User: The target is a transmembrane lipoprotein from Xylophilus, possibly just one domain of it.

Target sequence: MPDFRIPSHWARRALAAGAAVLLAGCAIPSKVPAGATVDATQAELGAPTGRYPLPDGGQRLQYSEQPAGSAVWNLDFDAAGRLQRTDQALRYPNFDQIVVNQWTGDDVLRMMGRPARVERVAMFDGPVWTYRFNDLNNYRFIHVHLDPGGVVRRIQYTDESLYRFPQAR

Starting minibinder: MSYREVKKNNPEKLAELKRRFREAYKGKEPNLLDKFLTLQMVFQEVFGSGNAREAYEFMKDNIKEIKKFFKE

Predicted structure:
Amino acid sequence: MPDFRIPSHWARRALAAGAAVLLAGCAIPSKVPAGATVDATQAELGAPTGRYPLPDGGQRLQYSEQPAGSAVWNLDFDAAGRLQRTDQALRYPNFDQIVVNQWTGDDVLRMMGRPARVERVAMFDGPVWTYRFNDLNNYRFIHVHLDPGGVVRRIQYTDESLYRFPQAR
Amino acid sequence: MSYREVKKNNPEKLAELKRRFREAYKGKEPNLLDKFLTLQMVFQEVFGSGNAREAYEFMKDNIKEIKKFFKE
Repeated sequence: MPDFRIPSHWARRALAAGAAVLLAGCAIPSKVPAGATVDATQAELGAPTGRYPLPDGGQRLQYSEQPAGSAVWNLDFDAAGRLQRTDQALRYPNFDQIVVNQWTGDDVLRMMGRPARVERVAMFDGPVWTYRFNDLNNYRFIHVHLDPGGVVRRIQYTDESLYRFPQAR
Repeated sequence: MSYREVKKNNPEKLAELKRRFREAYKGKEPNLLDKFLTLQMVFQEVFGSGNAREAYEFMKDNIKEIKKFFKE
């Protein structure tokens, strides 16, 4: 049984190293390939702005562009440390998942990260967490009202024609 | 839903909206964001809307009338 081929297992190790190099070429969270490791993802994208445990034993790495940008990227890894799902959090379907009178600030942080600004309004007791997002060529703001106990009580929207952040950066 | 349609068809709700908005700021110095968010909140309460986007669209579609109202 002549076999002139070198066993391919060392070639597969070289390919695995090449796959890690390919991840180093991605600077955009949405372009990290499915099945990427946590370590390779952080090597490419840097330290996440947030980390959260997932119920299945995995973890979420969160990359927020706030306050200057309009995206928050949630990269969900399974318990084996492999990327299973990537989502842009600042979209109406996700905002519609916020359960008023039940969600807390911690739930909002896990979905959308730290707000671009924390504000107050005259009629409401508690902080207002403001996030900038893009809706079909328009920059808009979602305002999440938390009561003093940290419970979400109200969701409101504005846009840049109505409101601008004092930040000029 | 337009401000003019509300004025024609639901003048009592429009009056209630204006009254509650002004009451909210009695003795206070609200900024512009504060005014916009408070108006949306009062709109949802007066019109029985649980939809934050409806309140936002009302304000956006009627911004000229709303700015006049803020000056009253």

All structures here, and all verdicts on whether binding rises, falls or holds, are computed rather than measured.

What do Leu17Met, Gln44Glu and Ile63Lys do to the binder?

Model: Together they are predicted to be helpful, and all three are kept. At binder position 44, in helix 3, a hydrogen bond to target Arg154 becomes a salt bridge, a plausible source of the gain. Lys63 only grazes target Leu162, which isoleucine rested against, and position 17 makes no lasting contact.

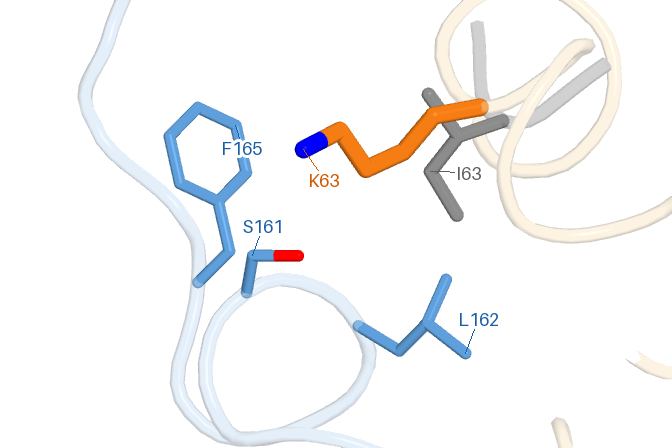
Ile63Lys near target Ser161, Leu162 and Phe165, with the old side chain gray, the new one orange and target residues blue. Throughout, dashed lines are the polar contacts of just the one model drawn; the description keeps to bonds found in a majority of the models.

User: What about Leu33Thr with Glu44Asn?

Model: This variant is predicted to be harmful and is dropped. Binder Thr33 adds a hydrogen bond to target Tyr163, but the short, neutral Asn44 hardly reaches target Arg154. Losing that salt bridge may outweigh the new bond.

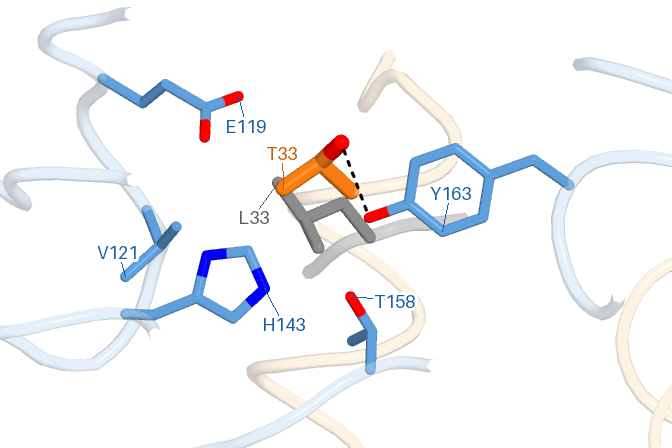
Leu33Thr with target Glu119, Val121, His143 and Tyr163.

User: And Ala24Arg with Lys67Glu?

Model: The pair is predicted to be harmless but no improvement, so it is not kept. Binder Arg24 lies against target Met123 as alanine did, while Glu67 gives up lysine's contact with target Phe165, which seems dispensable.

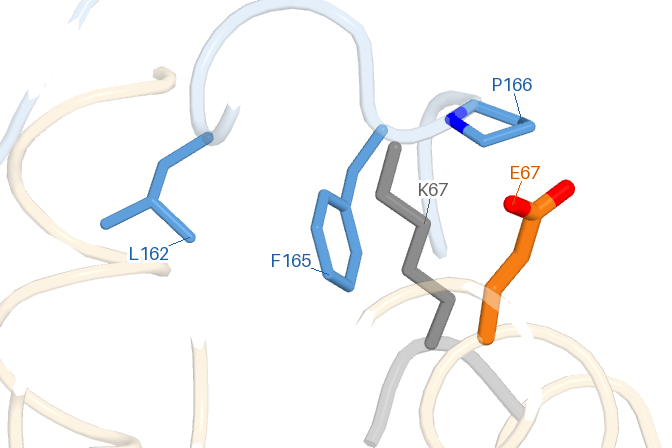
Lys67Glu near target Leu162, Phe165 and Pro166.

User: How do Leu39Phe and Lys71Glu fare?

Model: They are predicted to be helpful, giving a new best design so far. Neither position holds a steady contact with the target, before or after. Binder Lys63 now settles against target Leu162, but the contacts offer no direct explanation.

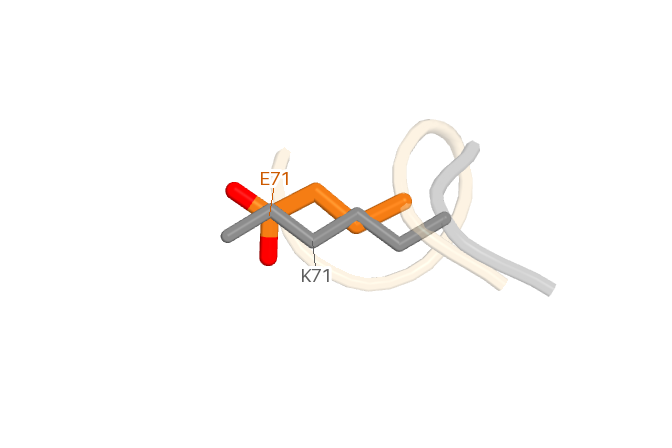
Lys71Glu, with no target residue near enough to draw.

User: What happens with Leu32Phe, Leu37Ile and Glu44Val?

Model: They are predicted to be very harmful and are discarded. No reliable bound arrangement emerges, so the new contacts are unknown. Binder Leu32 was peripheral, but Leu37 sat against target His143 and Gln156, and Glu44 paired with Arg154. Valine cannot form that salt bridge, and isoleucine's earlier branching may fit poorly at 37.

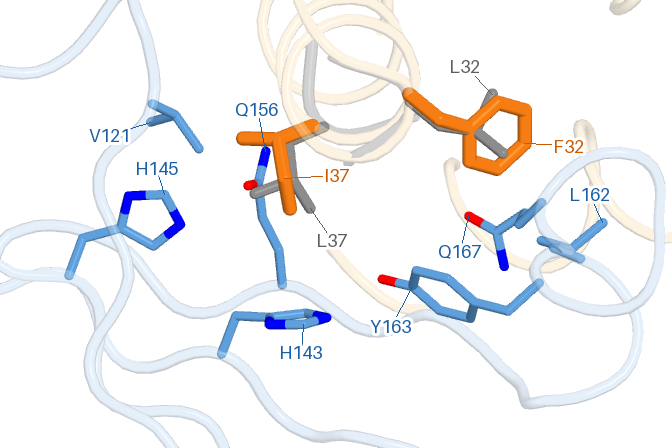
Leu37Ile and Leu32Phe with target His143, Gln156, Tyr163 and Gln167.

User: What of Leu33Gln and Glu44Ser?

Model: This pair is also predicted to be very harmful, leaving the binder's placement uncertain, and is set aside. It removes the charge facing target Arg154 and makes position 33 polar, where leucine covered target Glu119, Val121 and His143. Either could be responsible.

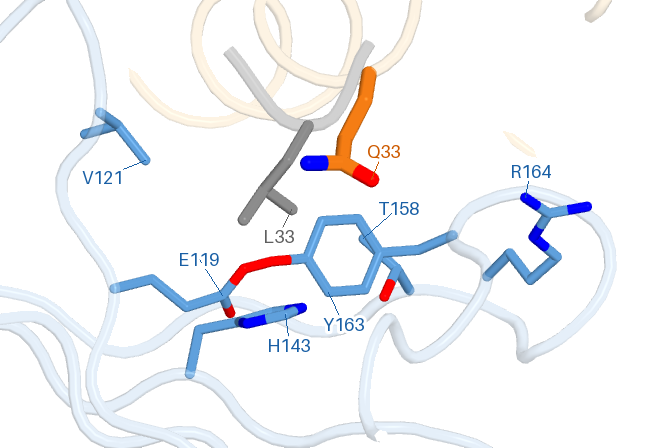
Leu33Gln with target Glu119, Val121 and His143.

User: Suppose the replacements are Phe36Tyr and Leu37Gln.

Model: The effect is predicted to be strongly harmful, so neither stays. Binder Tyr36 keeps target Leu162 but loses Thr158 and Tyr163. Gln37 leaves target His143 and Gln156 to hydrogen-bond with His145, and binder Gln40 loses its bond to the backbone of target Tyr157. Added polarity appears to unseat helix 3.

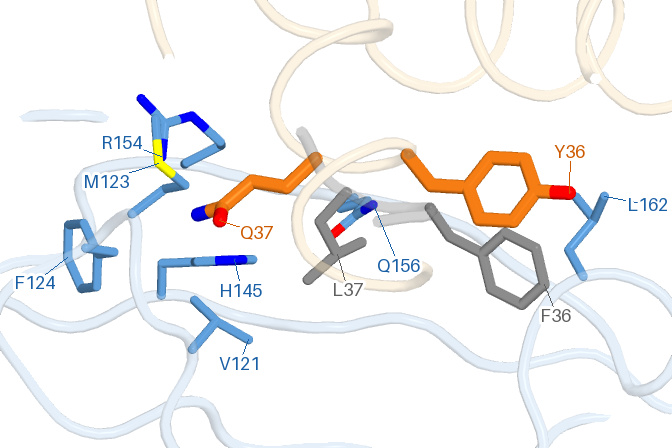
Leu37Gln and Phe36Tyr with target His145, Gln156 and Leu162.

User: And Leu37Asn, Tyr56His and Lys67Leu?

Model: These are predicted to be very harmful and are rejected, with no dependable model of the complex. Binder Lys67 only brushed the target, so Leu37 and Tyr56 are likelier losses. Tyr56, in helix 4, lay across target Arg140, Tyr157, Thr158 and Asp159, hydrogen-bonding to Arg140 and Asp159. Histidine may be too short for that.

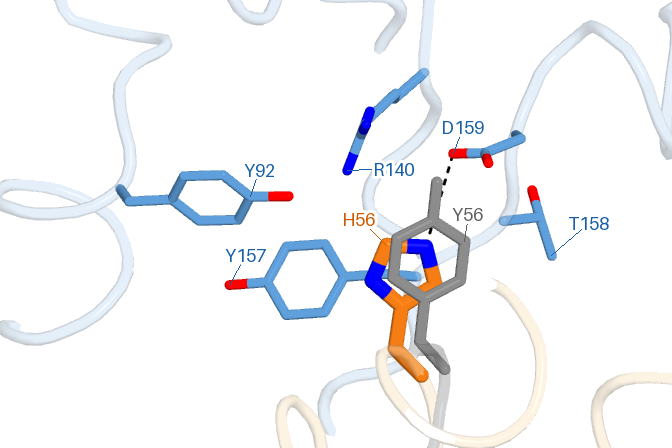
Tyr56His with target Arg140, Tyr157, Thr158 and Asp159.

User: How about Phe36Arg with Tyr56Val?

Model: That is predicted to be severely harmful, and the best design so far stands. Binder Arg36 gains a hydrogen bond to the backbone of target Asp159 but leaves the hydrophobic Leu162. Val56 still meets target Tyr157 and Thr158, yet has no hydroxyl and loses both of tyrosine's hydrogen bonds.

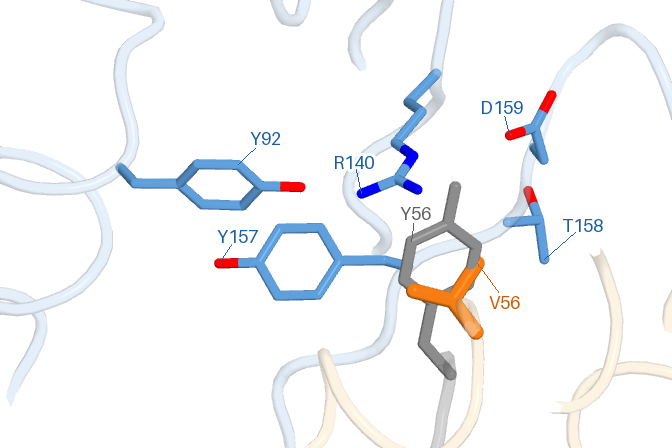
Tyr56Val with target Arg140, Tyr157, Thr158 and Asp159.

User: What do Tyr25Lys and Lys68Glu do?

Model: They are predicted to be helpful and are carried forward. In helix 2, binder position 25 shifts from target Met123 to Ala122. Binder Arg20 and Phe21 gain contacts with this target loop, while Ala24 and Asp34 lose some. Position 68 stays out of contact, and the reshuffling leaves the cause unclear.

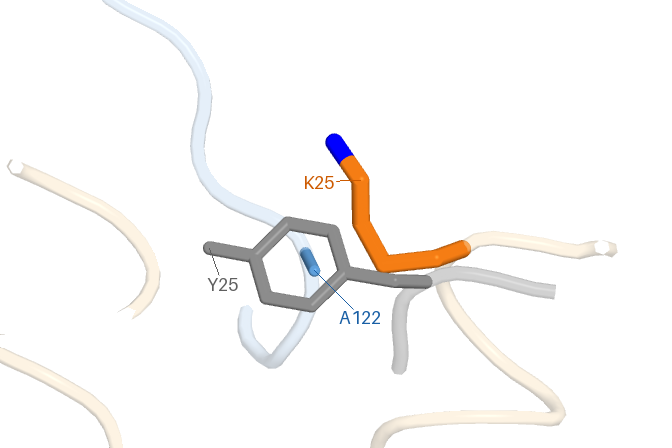
Tyr25Lys beside target Ala122, with the old binder laid onto the new pose.

User: And Val42Leu with Met59Thr?

Model: This variant is predicted to be helpful and becomes the best design so far. Position 42 has no stable target contact, and Thr59 only skims target Leu162, where methionine packed. The benefit may be indirect: binder Lys28 now hydrogen-bonds to the backbone of target Ala122, and binder Glu45 forms a salt bridge with target Arg154.

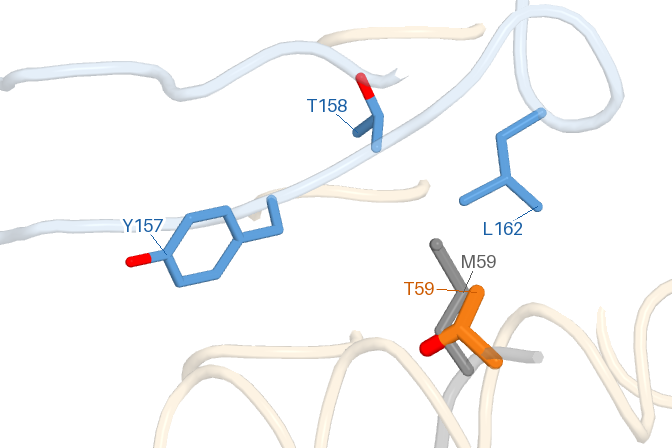
Met59Thr near target Tyr157, Thr158 and Leu162.

User: What about Asp34Ile and Lys63Asn?

Model: They are predicted to be harmful and are not retained. Binder Asp34 accepted hydrogen bonds from the backbone of target Ala122 and Met123. Isoleucine cannot, and lies against Glu119 and Val121 instead. Binder Asn63 loses lysine's bond to the backbone of target Ser161. The added packing seems a poor exchange for these bonds.

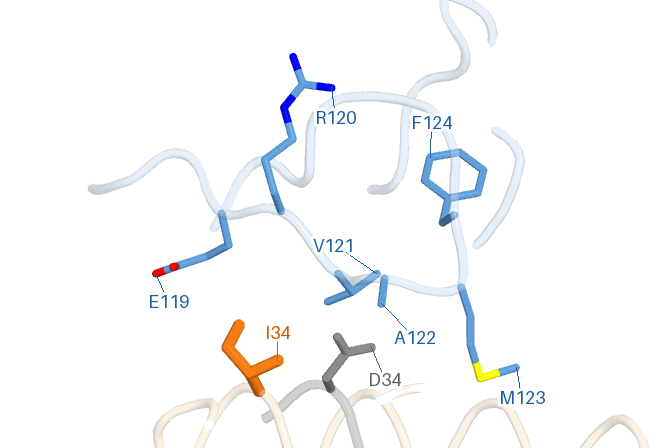
Asp34Ile with target Glu119, Val121, Ala122 and Met123.

User: How do Asp34Ala, Gln40Asn and Tyr56Ile fare?

Model: The combination is predicted to be very harmful and is dropped. Binder Ala34 loses the bonds to the target loop, and Asn40, one carbon shorter than glutamine, no longer bonds to the backbone of target Tyr157. Ile56 keeps some packing but no hydrogen bonds. A new salt bridge from binder Lys60 to target Asp159 apparently cannot compensate.

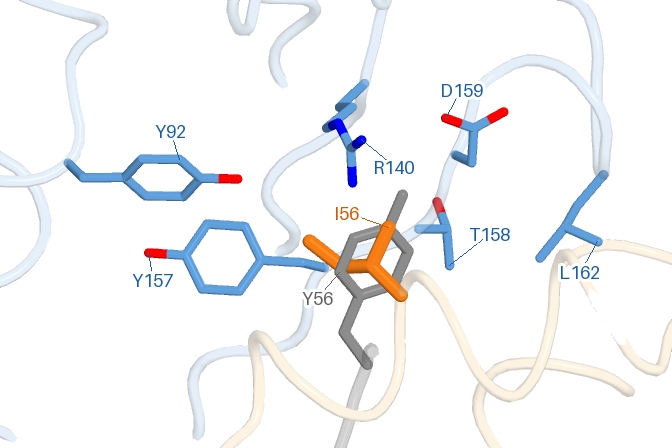
Tyr56Ile with target Arg140, Tyr157, Thr158 and Asp159.

User: And Leu37His with Tyr56Trp?

Model: These are predicted to be highly harmful, so both are left out. Binder His37 trades target His143 and Gln156 for His145. Trp56 touches target Tyr157 and Asp159 without tyrosine's hydrogen bonds, suggesting that an aromatic ring alone is not enough.

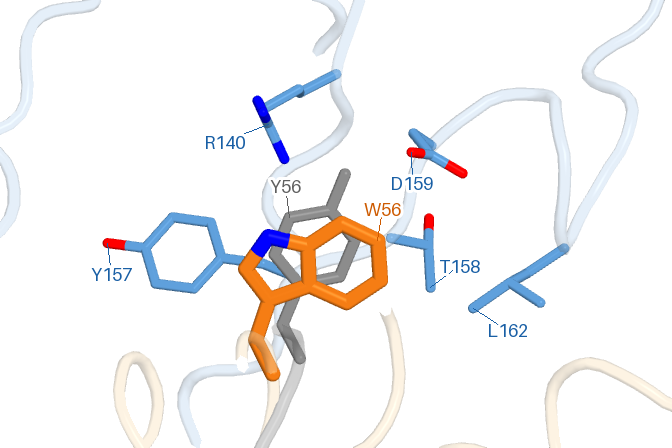
Tyr56Trp with target Arg140, Tyr157 and Asp159.

User: What happens with Ala52Phe, Arg53Glu and Lys63Glu?

Model: This variant is predicted to be very harmful and is discarded. Binder Phe52 rests on target Tyr157, as alanine did. Arg53 lay against target Tyr92 and Tyr157 and paired with Asp96; glutamate loses all three, perhaps repelled by Asp96. Binder Glu63 cannot donate lysine's hydrogen bond to the backbone of target Ser161.

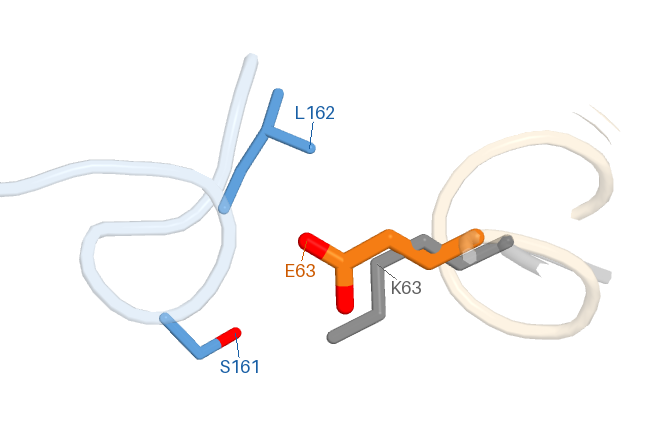
Lys63Glu with target Ser161 and Leu162.

User: Which design comes out best, and what does this target want?

Model: The best carries Leu17Met, Tyr25Lys, Leu39Phe, Val42Leu, Gln44Glu, Met59Thr, Ile63Lys, Lys68Glu and Lys71Glu. It is predicted to bind far better than the start, with a confidently modelled interface.

Final sequence: MSYREVKKNNPEKLAEMKRRFREAKKGKEPNLLDKFLTFQMLFEEVFGSGNAREAYEFTKDNKKEIKEFFEE

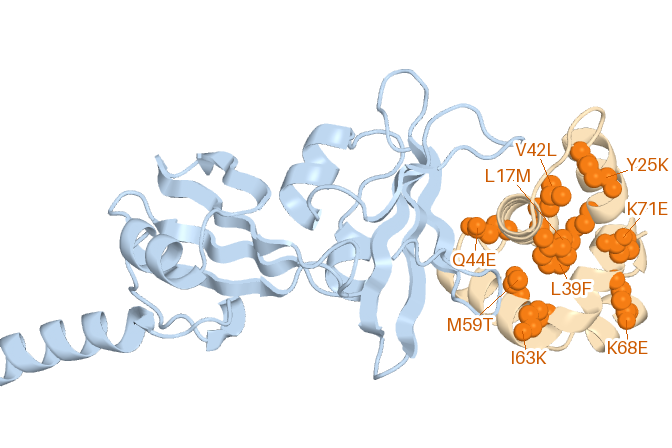
The final complex, target pale blue and binder pale orange, with side chains that differ from the start as orange spheres.

Replacements always came in groups, so each position's role is an inference. In binder helix 3, the predictions favor hydrophobic Leu33, Phe36 and Leu37 against target His143, Gln156, Leu162 and Tyr163. They favor Asp34 and Gln40 for hydrogen bonds to the target backbone, and acidic Glu44 and Glu45 facing target Arg154. In helix 4, they favor Arg53 opposite target Asp96, Tyr56 bonding to target Arg140 and Asp159, and Lys63 reaching the backbone of target Ser161. They argue against polar residues at 33, 36 and 37, uncharged ones at 34 and 44, an acid at 53, and exchanging Tyr56 for a side chain that loses its hydrogen bonds.